Biochemist: The target is a DinB-like domain-containing protein from Paenibacillus: MEIELEVIQSMLVKFKSEGKWTLQAISQLSEEDITWSPNQESNSIANLVAHIRGCVHSRIETIFYDIADSRDRDKEFEYGLKMSIEEAYNMTKESFDIIIQYLEHLSFNPNLLLSQPFTNRPLLYSVK

The starting nanobody, numbered sequentially along its chain, is: EVQLVESGGGVVQPGGSLRLSCAASGSTISGSIMAWYRQAPGKQRELVALIFSSGNALSADSVKGRFTISRVNAKDTVYLQMNSLRPEDTALYYCYMLLITPYTIEDYWGQGTLVTVSS

Here is the predicted structure of the unmutated complex.
């Protein structure tokens, strides 16, 4: 109980801070910077932003909040995916907002950390 | 300074309806996430519903289909429409605001408004 709460509170502080810094970094980019990729095998910033938003949707919104799955994973890795600064900013902001609200929920119900997808979720990452 | 003031709580019979309001002052709610939490006596505070700056909303399973969160950014106000109320919905209801920008992190809690559902 107390250990789980300390972990959750530490993650809350971390994600709020990282949210601020990540939004600051995105705000300094051009649309060309966001869509650029060195080759067809490398992800652009647009790909990463879209992929993170999709992961948050499928792992938090769908699994924890029971929202219908609307993820298009293939589009997240589309070579040449275009994304405006505003789109990148809004997707990133939504990702952090959702993660932080999930952690706030867990901070009031820390037993859920042991019995919910956060601690028992299957490993499904393409990178892994 | 930012303040969140809840209103609309009261005593209602099972099956009744209430609409809670949360008015923000000292800041705009545009760009923020807004949420309603509740805490019954002897229980942990729990999320009831939340609404993102986009207008997309989530609600807890226990209230899904009965409660609806909405926001009117022009009024800096968020609402919780509570229908088909049950005794287990009796709680102190809190408004919560979170705004993260490139320059600031702002999070605020309201004082709470009491909802009592009794036969």

Structural biologist: Every structure and binding outcome here is predicted, not measured.

Biochemist: Does Ile33Thr, in the binder's CDR1, leave binding unchanged?

Structural biologist: No, predicted binding rises sharply. Ile33 rests against the target's Asp97 and Gln101. Threonine gives up Gln101 but stays against Asp97 and hydrogen-bonds to it. A hydroxyl probably suits that carboxylate better than a purely hydrocarbon side chain does. This variant becomes the reference.

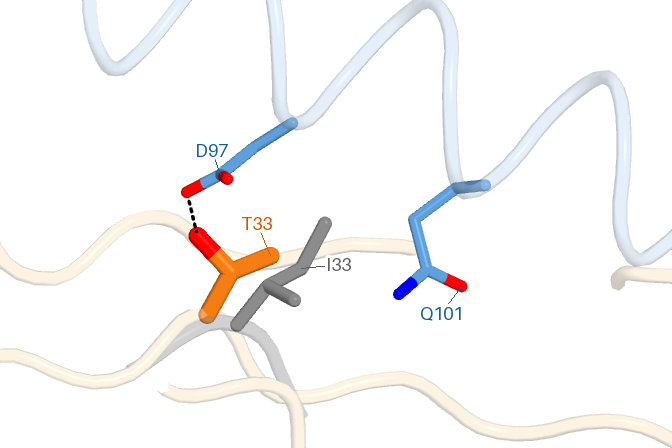
Ile33Thr beside target Asp97 and Gln101, with the old side chain gray, the new one orange and target residues blue. Dashes in these pictures mark polar contacts in a single prediction; the text counts only contacts that most of the models share.

Biochemist: Is Ser59Gly, in CDR2, expected to enhance or reduce affinity?

Structural biologist: It is expected to reduce it, so serine stays. Ser59 grazes the target's Tyr65, while glycine has no lasting contact, and the binder's Ile100 loses its contact with target Gly19. Glycine's flexibility may loosen this stretch of backbone.

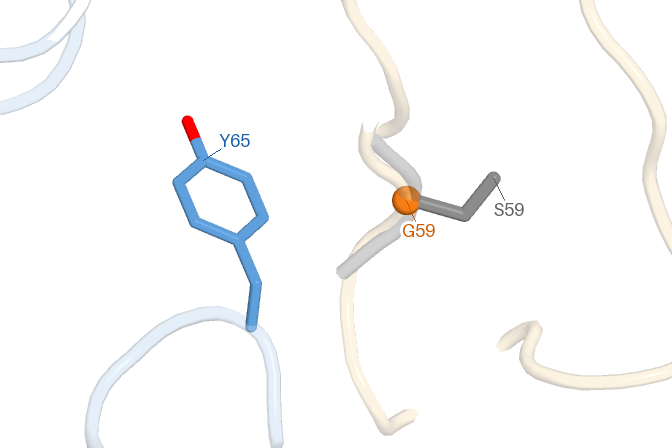
Ser59Gly, with target Tyr65.

Biochemist: Is the Gly31Ile variant a better binder than the reference?

Structural biologist: No, it is predicted to be far poorer. The backbone of Gly31, in CDR1, hydrogen-bonds to target Lys93. Isoleucine loses that bond and supplies no stable replacement, perhaps because the loop needs a shape that a branched residue resists.

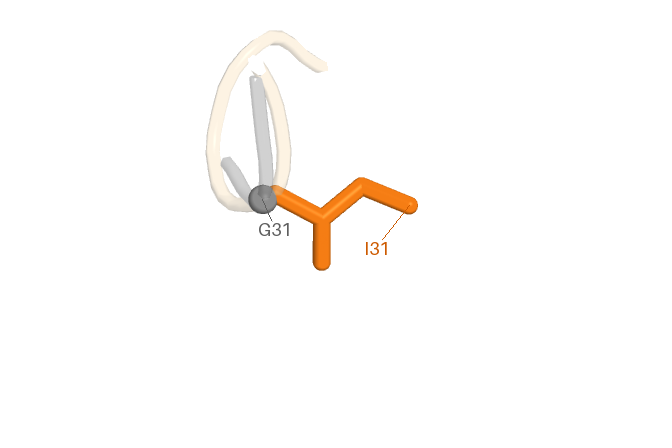
Gly31Ile, with the old binder laid onto the new pose and no target residue near enough to draw.

Biochemist: Would Thr33Val + Ile100Thr + Thr101Gly be a gain or a loss for binding?

Structural biologist: A predicted loss. Val33 regains target Gln101 but cannot keep the hydrogen bond to Asp97. In CDR3, Thr100 trades isoleucine's packing against target Lys16, Gly19 and Lys20 for new hydrogen bonds to Lys93 and Asp97, while Gly101 remains peripheral. The pose shifts, and the binder's Tyr37 loses its bond to target Gln101. No single change can be blamed, and none is kept.

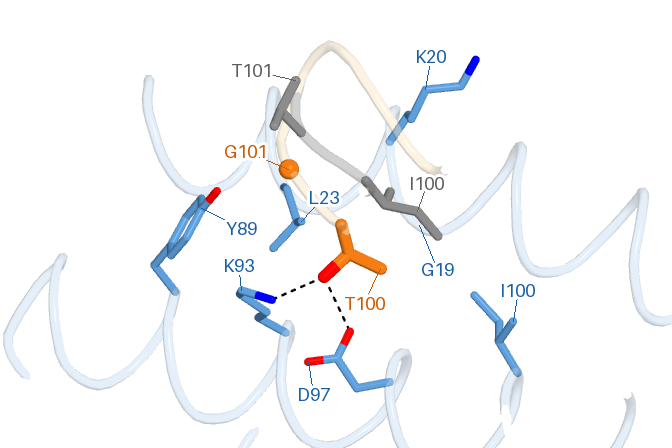
Ile100Thr + Thr101Gly, with target residues including Gly19, Lys20, Lys93 and Asp97.

Biochemist: Is Tyr96His, in CDR3, expected to increase affinity?

Structural biologist: Yes, an increase is expected, and this becomes the reference. Tyrosine lies against target Gln101 and Glu104, hydrogen-bonding to the glutamate. Histidine still touches Glu104 but bonds to Gln101 instead. The smaller ring may place its polar atoms more comfortably here.

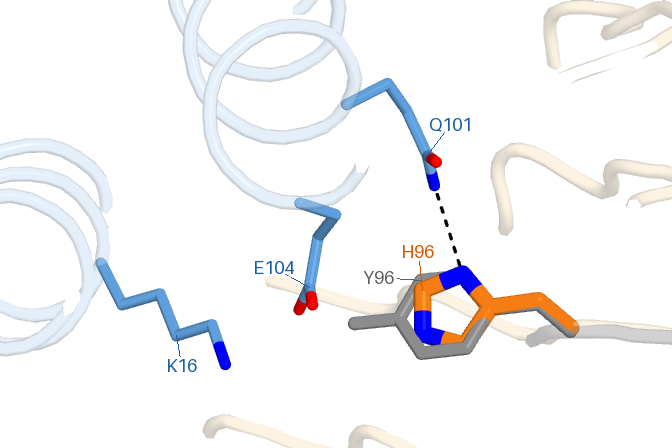
Tyr96His, with target Lys16, Gln101 and Glu104.

Biochemist: Does Leu50Phe, in CDR2, leave binding unchanged?

Structural biologist: No, computed binding goes down. Leucine touches target Gln101, and phenylalanine also reaches Tyr65 and Ile98, while the binder's Asp61 stops packing against target Asp66. The ring may be too bulky for this space, despite touching more of the target.

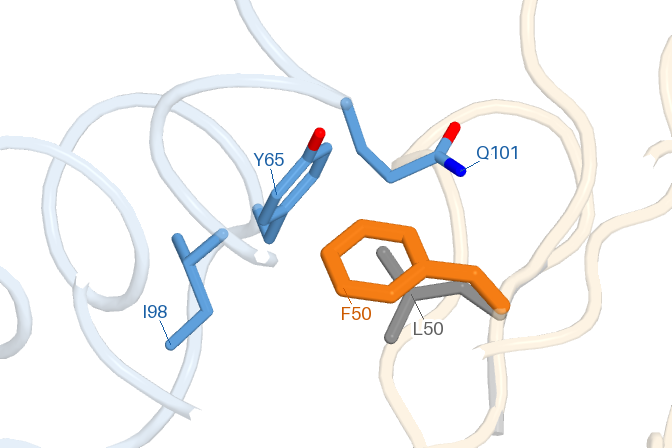
Leu50Phe, with target Tyr65, Ile98 and Gln101.

Biochemist: Should we expect Thr101Asp to enhance affinity or reduce it?

Structural biologist: Neither: predicted affinity is about the same, so the reference stands. Both residues only skim target Lys20, Leu23 and Tyr89, and the new negative charge forms no salt bridge with that lysine.

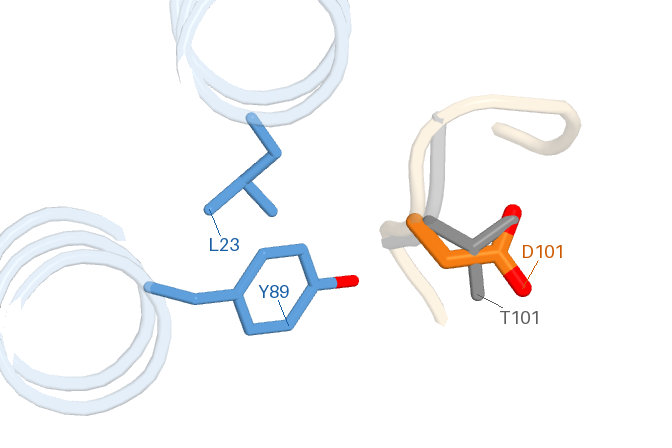
Thr101Asp, with target Leu23 and Tyr89.

Biochemist: Does Ser59Trp make a better binder than the reference?

Structural biologist: No, a poorer one in the predictions. For all its size, tryptophan only brushes target Tyr65, as serine does, and Ile67. Meanwhile, the binder's framework residues Tyr37 and Leu47 lose their contacts with target His105. Since glycine also fares worse, serine may be supporting the local structure.

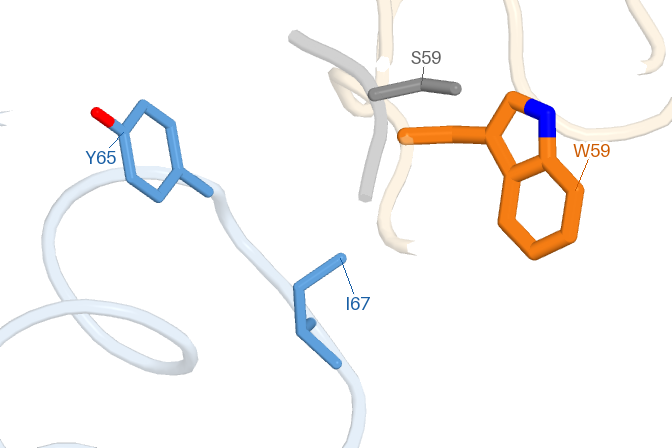
Ser59Trp, with target Tyr65 and Ile67.

Biochemist: Would Thr101Leu be a gain or a loss?

Structural biologist: A large predicted loss. Leucine makes only glancing contact with target Lys20 and Tyr89 and no longer grazes Leu23. The binder's Tyr103 picks up target Gln24, but its His96 loses the hydrogen bond to target Gln101, which suggests an indirect effect through CDR3.

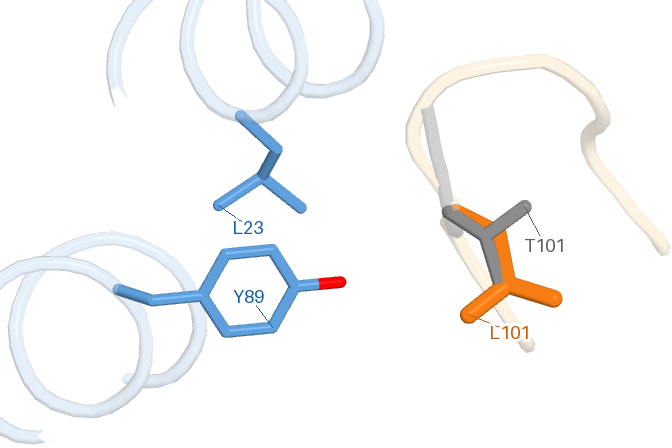
Thr101Leu, with target Leu23 and Tyr89.

Biochemist: Is Pro102Leu, next along CDR3, expected to increase affinity?

Structural biologist: No, a steep decrease is expected. Proline sits against target Leu23, Gln24 and Tyr89. Leucine gains a backbone hydrogen bond to Gln24 but loses Leu23, and the binder's Tyr37 parts from target His105. Proline's rigid ring probably both fits this patch and shapes the loop.

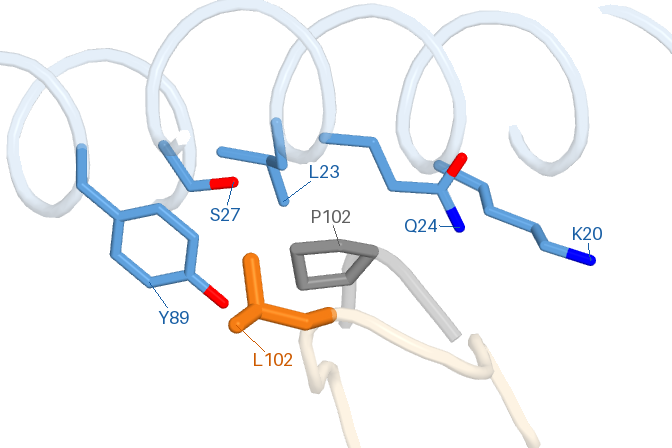
Pro102Leu, with target residues including Leu23, Gln24 and Tyr89.

Biochemist: Does His96Tyr + Thr104Asp + Ile105Val, all in CDR3, leave binding unchanged?

Structural biologist: No, modelled binding falls a long way. Tyr96 moves its hydrogen bond from target Gln101 back to Glu104, and Asp104 loses threonine's faint contact with target Lys20. Val105 still meets target Lys16 and Lys20, but the binder's Ile100 loses Lys16. Undoing the favorable histidine probably contributes, though the shares cannot be separated.

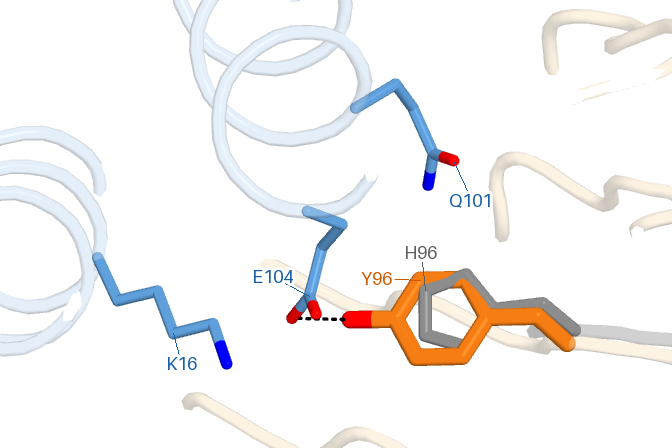
His96Tyr, with target Lys16, Gln101 and Glu104.

Biochemist: Is Thr101Met expected to be affinity-enhancing or affinity-reducing?

Structural biologist: It is expected to be strongly reducing. Methionine skims the same target residues as threonine, and the binder's Leu47 stops packing against target His105. Those contacts hardly explain so large a drop. Taken with leucine and aspartate, the result suggests that this position tolerates short polar residues better than larger hydrophobic ones.

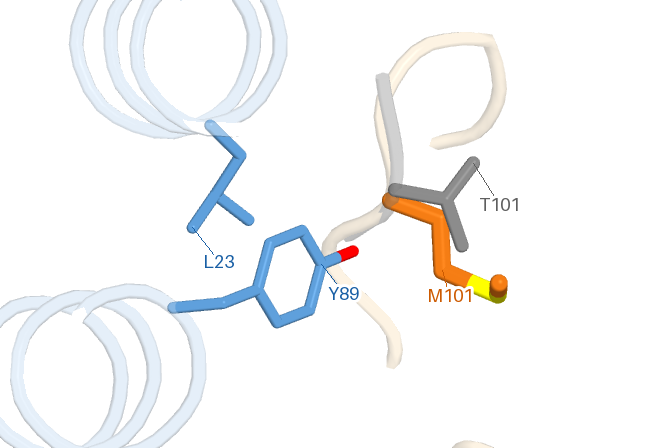
Thr101Met, with target Leu23 and Tyr89.

Biochemist: Is the Leu50Val + Asn56Arg + Thr101Asp variant a better binder than the reference?

Structural biologist: Yes, it is predicted to be better, and all three changes carry forward. In CDR2, Asn56 scarcely reaches target Glu94, whereas arginine forms salt bridges with Glu61 and Glu94, despite the like charge of target Arg53 nearby. Val50 touches target Tyr65 in place of Gln101, Asp101 stays peripheral, and the binder's Phe52 adds target Asp97. The salt bridges are a plausible cause, given that Thr101Asp alone is neutral, but no variant separates the arginine from the valine.

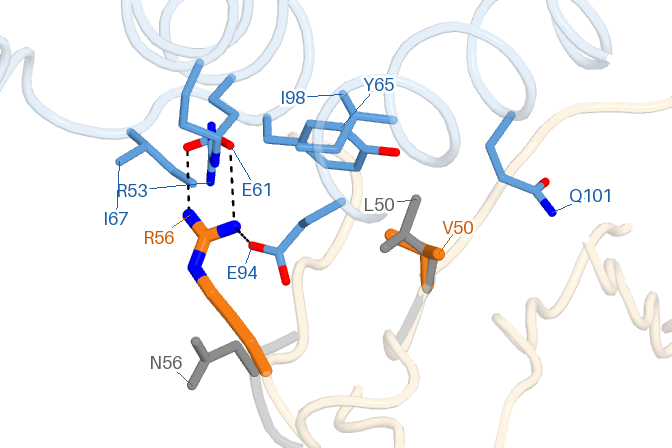
Asn56Arg + Leu50Val, with target residues including Arg53, Glu61, Tyr65 and Glu94.

Biochemist: Would Ser53Thr, in CDR2, be a gain or a loss?

Structural biologist: Neither one, by prediction, so serine stays. Threonine's extra methyl turns a light touch on target Lys93 into proper packing, apparently too small a difference to matter.

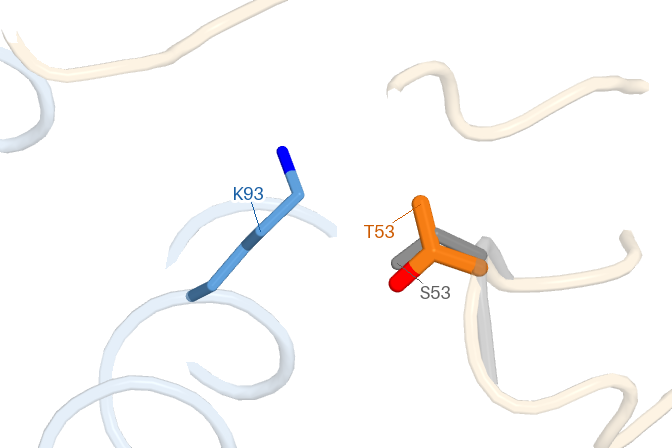
Ser53Thr, with target Lys93.

Biochemist: Is Ile100Trp expected to increase the binder's affinity?

Structural biologist: No, a decrease is expected. Tryptophan keeps target Gly19 and Lys20, spreads onto Leu23, Lys93, Phe96 and Asp97, and hydrogen-bonds to Asp97. However, it gives up isoleucine's contact with Lys16 and backbone bond to Lys93, and the binder's Thr33 no longer nestles against Asp97. The big ring may gain its contacts at the expense of better-fitting ones.

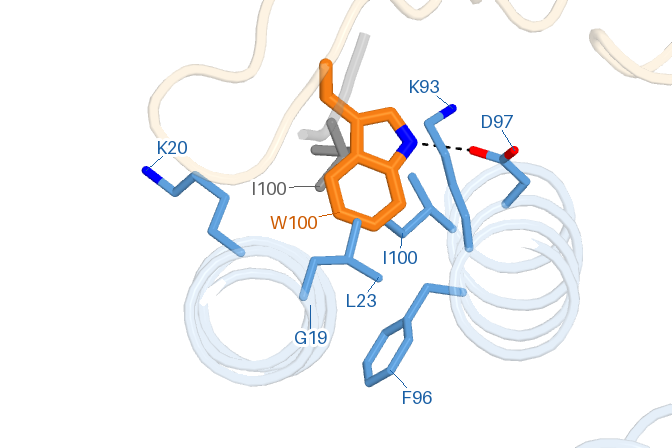
Ile100Trp, with target residues including Lys20, Lys93, Phe96 and Asp97.

Biochemist: Which design is best overall?

Structural biologist: The one carrying Ile33Thr + Leu50Val + Asn56Arg + Tyr96His + Thr101Asp. It is predicted to bind far better than the starting nanobody, and its interface is modelled with confidence. Its sequence is: EVQLVESGGGVVQPGGSLRLSCAASGSTISGSTMAWYRQAPGKQRELVAVIFSSGRALSADSVKGRFTISRVNAKDTVYLQMNSLRPEDTALYYCHMLLIDPYTIEDYWGQGTLVTVSS

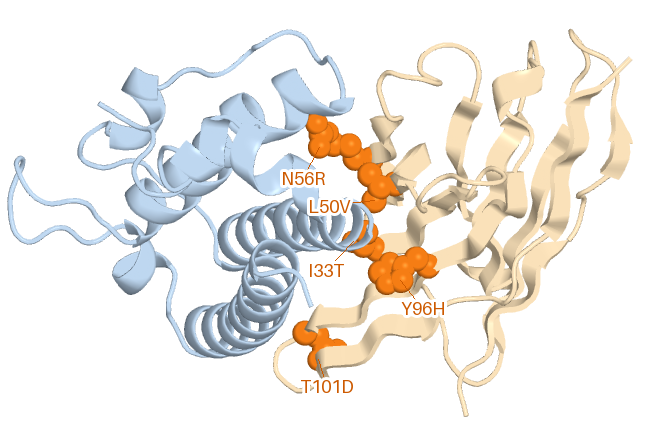
The whole final complex, with the target pale blue, the binder pale orange and side chains that differ from the start as orange spheres.

Biochemist: What does this target want from a binder?

Structural biologist: The predictions favor well-placed polar partners for the target helix running through Lys93, Glu94, Asp97 and Gln101. On the binder, that means glycine at 31 for its backbone bond, a small hydrogen-bonding threonine at 33 and histidine at 96. Arginine at 56 complements target Glu61 and Glu94, though its support comes only from a combined variant that also has valine at 50.

They also favor compact nonpolar residues in CDR3: Ile100 against target Lys16, Gly19 and Lys20, and Pro102 against target Leu23, Gln24 and Tyr89. The binder's framework takes part too, with Tyr37 and Leu47 meeting target His105, a contact that weakens in several poorer variants.

The predictions disfavor bulky aromatics at binder positions 50, 59 and 100, glycine at 59, isoleucine at 31, leucine at 102, and leucine or methionine at 101. Touching more of the target is no guarantee of better predicted binding, and residues that hardly touch it can still be costly to change.